# Shaping a nanobody against a ChrR-like cupin

The target is a ChrR-like cupin domain-containing protein from Bacillales.

Target sequence: METENKHKLIKWEEMNWEPGIYENTEMSYLYEDEQGRLCFLVKLHPGSFIPMHDHPRREFAYLIKGDLILNENEVMKEGDFLTAGLAESHDVRTENGALLYVFIDYHVIRQRIVEIETTS

Starting nanobody, numbered sequentially rather than by an antibody scheme: QGQLVESGGGLVQPGGSLRLSCADAGDNFRFSILAWYRQAPGKERELVARIFIIKVTDYADFVKGRFTISRDNAKSTLYLQMNSLKPEDTAMYYCARFSLGYYSGGFDYWGQGTRVTVSA

Predicted starting complex, target first:
């Protein structure tokens, strides 16, 4: 019998913050497993700007605090949900800062890697 | 943009050991999921092992404790320690990198491979 209860509780005060890829951003990793599921927080400090980018894997984001402006004029407010995948590009800015929860499922990585993904 | 260069392959007798290395010249190595794949002549490329961003690991069933994947983020290098090698392990070995979306530029790529031959 290999079943073991391994639930995890991460208290807000225990989160470990690291510099993110973009200036004025930080990340805190929450969970990662062998199926390729990844959860993390992103803190965008006031005045942050993330340039136009695409999403090779579908991302699911929940805005915990603050406001974001997408593509100059689309406002994402506290409590809003955003999902973006391939060819669903946007840039992101915040005047007053923001805190995001992000989930990405990379389970497809276990499949064979080829130069071009087959879609037929 | 990135470039992966594998090394450490060669000819070894059954029961022997090899350590493969994969150096990444790209940026943001620590924001990537990394893997080793192999391809024997006439076969499809198959996953050997992968290591995730906070170092969760996943191994193909045929590995059965003989191989160990690891990463050194400070040196931007992925490793595969291969012990108890068998003739069935003869293949071209490739490293692969799967980047998080906007945190790392979002591109997946792999190296040119290093050959492992296990024969008496």
């Amino acid at each position: 019998m290999e079943t073991e209860n391994k639930h995890k509780l991460i208290k807000w005060e225990e989160m470990n913050w690291e510099p993110g890829i973009y200036e004025n951003t930080e990340m805190s990793y929450l969970y990662e497993d062998e199926q390729g599921r990844l959860c993390f927080l992103v803190k965008l400090h006031p005045g942050s700007f993330i340039p136009m980018h695409d999403h090779p894997r579908r991302e699911f984001a929940y805005l915990i605090k603050g406001d974001l402006i997408l593509n100059e004029n689309e406002v994402m407010k506290e409590g809003d949900f955003l999902t973006a995948g391939l060819a669903e590009s946007h840039d992101v800015r915040t005047e007053n800062g923001a805190l995001l929860y992000v989930f990405i499922d990379y389970h497809v990585i276990r499949q064979r890697i080829v130069e071009i993904e087959t879609t037929s | 943009q990135g470039q992966l260069v594998e090394s450490g392959g060669g000819l070894v007798q059954p029961g022997g050991s090899l350590r493969l290395s994969c150096a990444d010249a790209g940026d943001n190595f620590r924001f990537s999921i990394l893997a080793w794949y192999r391809q024997a002549p006439g076969k499809e490329r198959e996953l050997v092992a992968r290591i995730f961003i906070i170092k969760v690991t996943d191994y193909a069933d045929f590995v059965k404790g003989r191989f160990t994947i690891s990463r050194d983020n400070a040196k931007s290098t992925l490793y595969l320690q291969m012990n108890s090698l068998k003739p069935e392990d003869t293949a071209m070995y490739y490293c692969a990198r799967f980047s998080l979306g906007y945190y790392s530029g979002g591109f997946d790529y792999w190296g040119q491979g290093t050959r492992v031959t296990v024969s008496a």

Every structure and binding outcome here is computed, and nothing has been measured.

## CDR1, CDR2 and the base of CDR3

Problem: What does I33→F + F52→N do to the starting design?

Solution: Predicted binding is weaker. Originally, binder I33 rests against target Y106, and binder F52 covers target E32, E34 and G36. The variant cannot be placed reliably, and either mutation could be responsible.

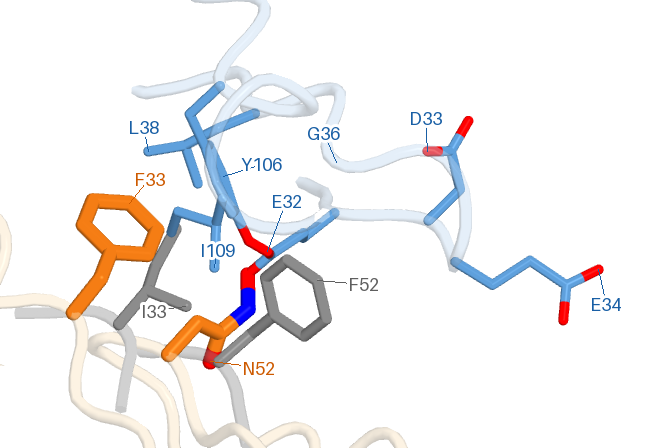
I33→F + F52→N near target E32, E34, G36 and Y106, with old side chains gray, new ones orange and target residues blue. Here and below, any dashes link polar atoms that lie close in one sampled model; only those that persist from model to model count as bonds in the text.

Problem: How does D108→Y fare in CDR3?

Solution: It is expected to hurt. Binder D108 forms a salt bridge with target R57. Losing its negative charge is a plausible cause, although the tyrosine's placement is uncertain.

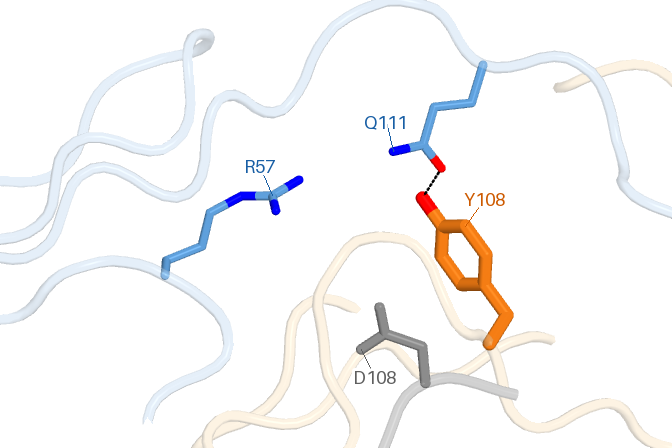
D108→Y with target R57 and Q111.

Problem: What comes of K55→S + G106→E?

Solution: Predicted binding is stronger, and this becomes the working design. Binder position 55 only grazes target E32 before and after, while binder position 106 has no steady partner. Framework contacts with target R110 and R112 drop away, so the contacts do not explain the gain.

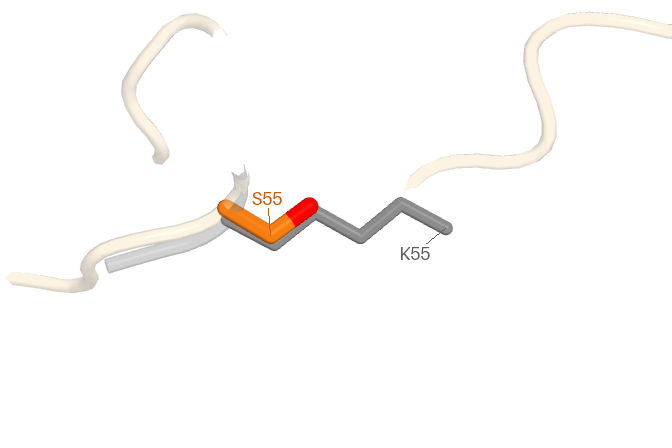
K55→S, with no target residue near enough to draw.

Problem: Does F52→L + D108→E make a difference?

Solution: Predicted binding is essentially unchanged, and the pair is not kept. Leucine still meets target E32 but gives up E34 and G36. Glutamate keeps the charge yet loses the bridge to target R57. Gains elsewhere, including a salt bridge from binder D58 to target R110, may compensate.

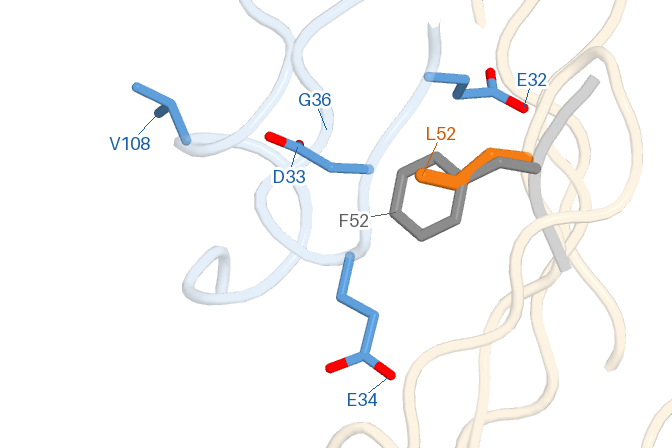
F52→L beside target E32, E34 and G36.

## CDR3 around target R57 and I21

Problem: What happens when F98→Y adds a hydroxyl?

Solution: The mutation is expected to hurt. Binder F98 only brushes target R57, and the tyrosine variant has no dependable placement, leaving the cause unclear.

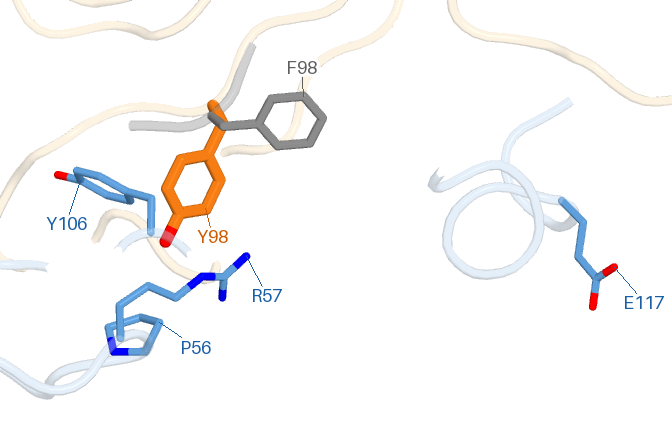
F98→Y near target P56, R57 and Y106.

Problem: What if G101→D + D108→N moves a negative charge along the loop?

Solution: Modelled binding weakens. Binder G101 lightly touches target I21 and Y22, and binder D108 pairs with target R57, but neither replacement finds a steady partner and the nanobody shifts. An acid at 101 apparently cannot stand in for one at 108, though losing glycine's flexibility could also matter.

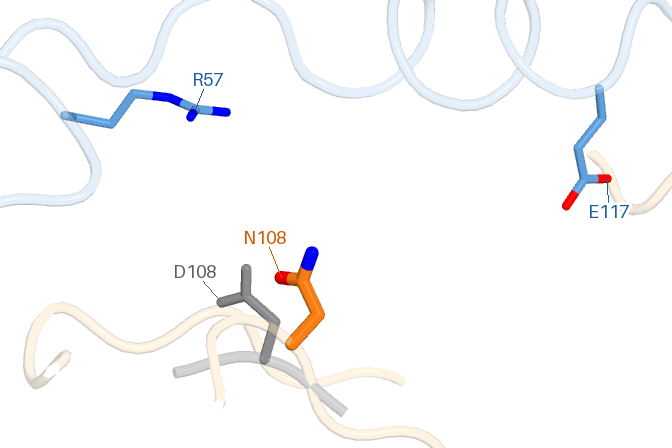
D108→N with target R57 and E117.

Problem: How does the loop respond to S99→R?

Solution: Predicted binding is weaker. The binder's small serine sits at the edge of target R57. Arginine would bring bulk and a like charge there, a possible explanation that the uncertain structure cannot confirm.

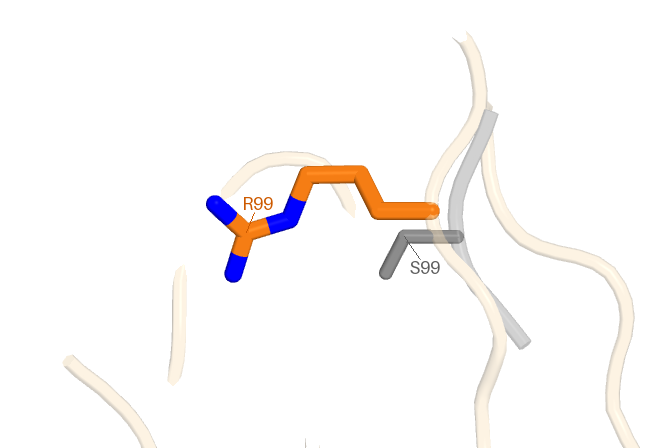
S99→R, with no target residue within drawing range.

Problem: What is the effect of F52→N + L100→I?

Solution: The pair is expected to hurt badly. In the working design, binder F52 lies over target E32, E34 and G36, and binder L100 nestles against target I21 and Y106. Isoleucine is also hydrophobic but branches nearer the backbone, which may spoil the fit. No reliable complex emerges, and the asparagine may share the blame.

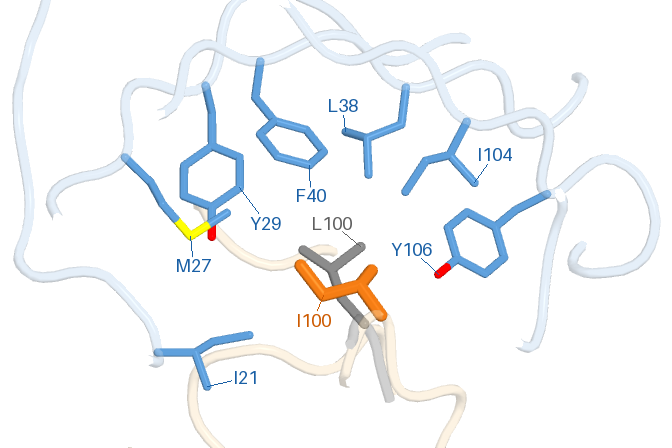
L100→I among target I21, L38, F40 and Y106.

Problem: Where does V56→F + L100→T lead?

Solution: It gives weaker predicted binding. Binder V56 lies along target E32, D33 and E34, where a ring may be too bulky. Threonine, meanwhile, offers target I21 and Y106 less nonpolar surface than leucine. The new arrangement is uncertain, and the two effects cannot be separated.

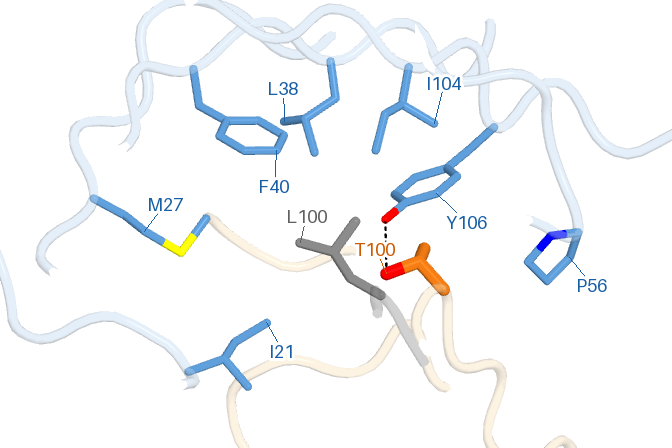
L100→T among target I21, L38, F40 and Y106.

Problem: What does a positive charge from F98→R do?

Solution: Predicted binding is much weaker. The binder's phenylalanine skirts target R57, and the arginine variant cannot be positioned with confidence. Repulsion may contribute, but since tyrosine also hurts, the broader inference is that this position prefers a nonpolar side chain.

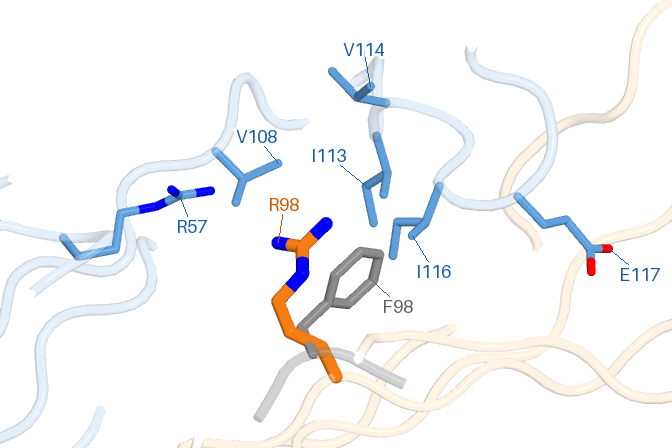
F98→R near target R57, V108 and I113.

## The CDR2 strand contact and neighboring loops

Problem: How does I53→F + I54→M change things in CDR2?

Solution: The pair is expected to help, and both mutations enter the working design. Each isoleucine contacts target Y29 and makes a backbone hydrogen bond to target E32. The replacements keep these, while F53 also reaches target L38 and Y106, and M54 adds target Y31. Binder S55 and V56 gain backbone hydrogen bonds to target E32, suggesting a closer fit along the strand. This step alone cannot divide the credit.

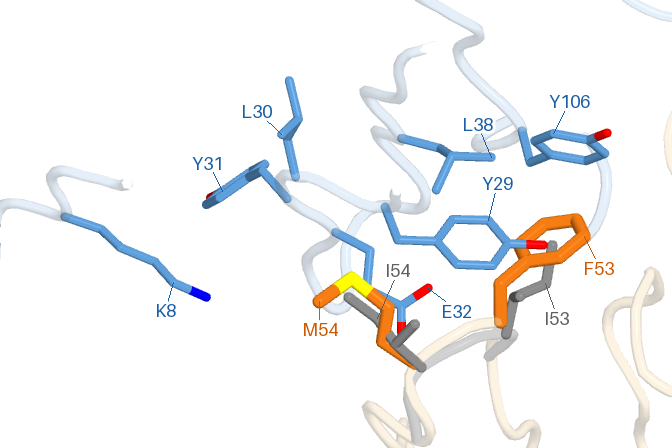
I53→F + I54→M against target Y29, Y31, E32, L38 and Y106.

Problem: What does D108→Y do in this new background?

Solution: It weakens predicted binding. The bridge to target R57 gives way to glancing contact with target R112 and I113. The nanobody shifts, and binder F52 leaves target E34 and G36. Binder E106 takes up the pairing with target R57, apparently without making up the loss.

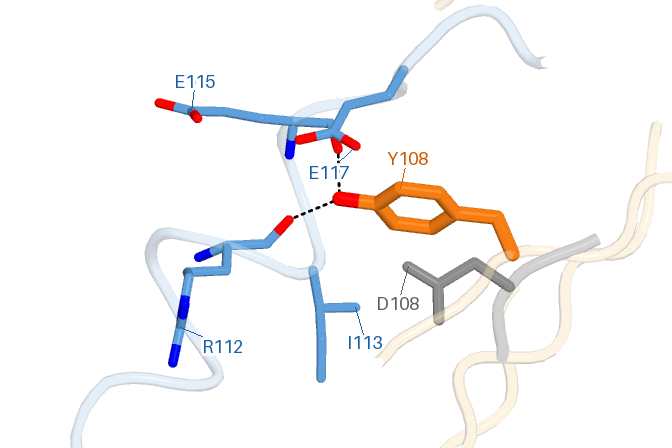
D108→Y near target R112 and I113, with the old binder overlaid on the new pose.

Problem: How does V56→H + L100→V compare?

Solution: Computed binding is far weaker. Binder V56 holds target E32 through its backbone and lies against D33 and E34 on the same stretch, while binder L100 meets target I21 and F40. Histidine may crowd the first site, or valine may fall short of the second. There is no trustworthy structure to decide between them.

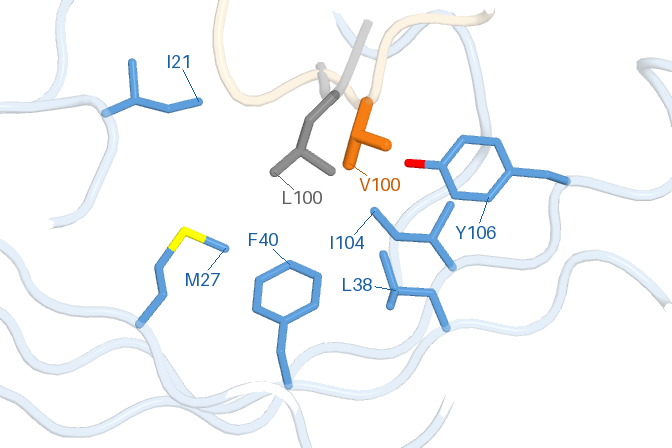
L100→V among target I21, F40, I104 and Y106.

Problem: What happens when F52→G removes a side chain altogether?

Solution: Predicted binding is stronger, so the glycine is carried forward. The ring's packing on target E34 and G36 is replaced by faint contact with target E32 and Y106. Binder R50 now leans on target Y106, and binder L100 trades target I21 for I104, although binder S55 and V56 lose their backbone bonds to target E32. Removing bulk beside this acidic stretch may give neighboring residues room to settle.

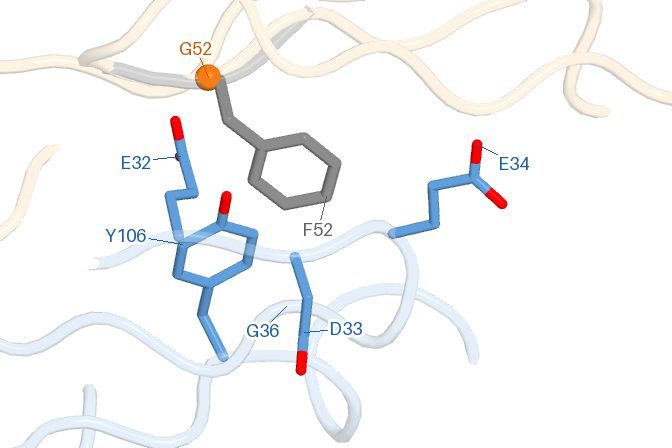
F52→G beside target E32, E34, G36 and Y106.

Problem: How does CDR1 respond to I33→K?

Solution: The mutation is expected to hurt. Lysine touches target Y106 just as isoleucine does, but the nanobody moves, and binder R50 loses both its contact with that tyrosine and its hydrogen bond to the target E34 backbone. A compact, nonpolar side chain probably suits this spot better than a long, charged one.

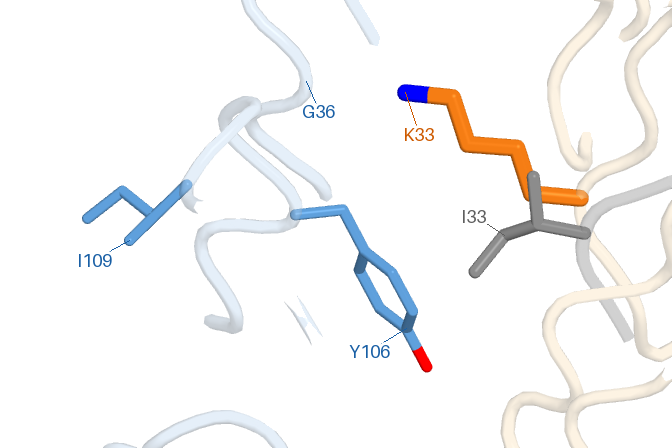
I33→K with target G36, Y106 and I109.

Problem: What follows when F53→I restores the starting residue?

Solution: Predicted binding is stronger, and the working design takes the isoleucine. It gives up the ring's packing on target E32 and Y106 but keeps target Y29, L38 and the backbone bond to E32. Binder V56 regains its own backbone bond to target E32, while framework R45 meets target I113 and framework E46 forms a salt bridge with target R112. This hints that M54 drove the earlier paired gain, though binder position 52 has changed in between.

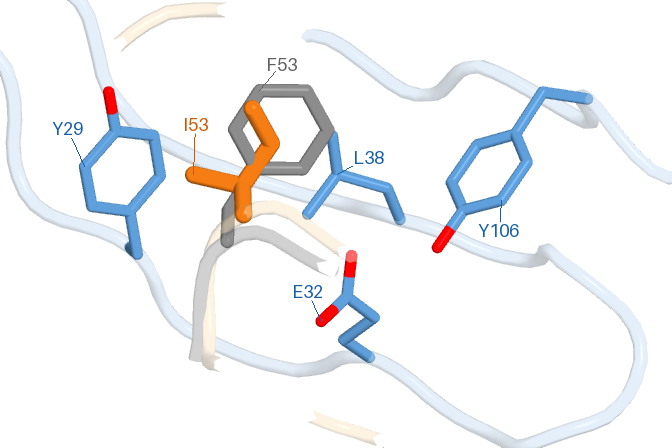
F53→I against target Y29, E32, L38 and Y106.

## The whole interface

The best design carries F52→G + I54→M + K55→S + G106→E. Its predicted binding is far stronger than the starting design's, and its interface is modelled with confidence.

Final sequence: QGQLVESGGGLVQPGGSLRLSCADAGDNFRFSILAWYRQAPGKERELVARIGIMSVTDYADFVKGRFTISRDNAKSTLYLQMNSLKPEDTAMYYCARFSLGYYSGEFDYWGQGTRVTVSA

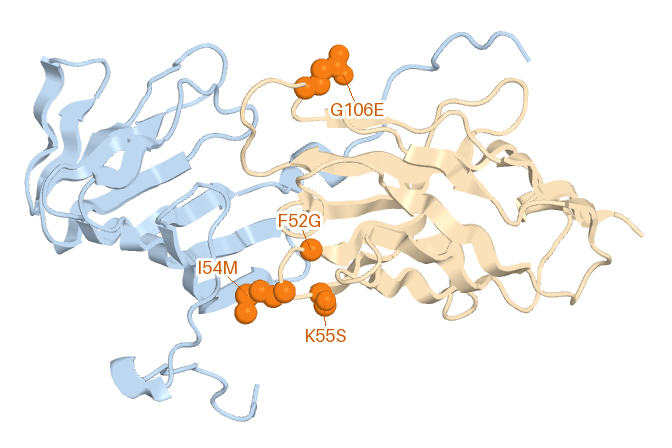
The final complex, with the target pale blue, the binder pale orange and side chains that differ from the start as orange spheres.

The predictions favor a CDR2 that lies along target Y29 to E34, hydrogen bonding to target E32 through its backbone. Hydrophobic I53, M54 and V56 on the binder supply the packing, and glycine does better than phenylalanine at position 52.

The target's nonpolar surface around L38, Y106 and I109 appears to suit binder I33, F98 and L100. Near target R57, the predictions favor an acid at binder position 108, with aspartate making the direct bridge. Other contacts, untested by mutation, complete the interface: binder F31, Y102 and Y103 gather around target G20 to Y22, and binder D58, E44 and E46 pair with target R110 and R112.

The predictions argue against positive charge at binder positions 33, 98 and 99, and against tyrosine at 98 or 108. Replacing binder V56 or L100 also looks risky, although each was only changed alongside another mutation.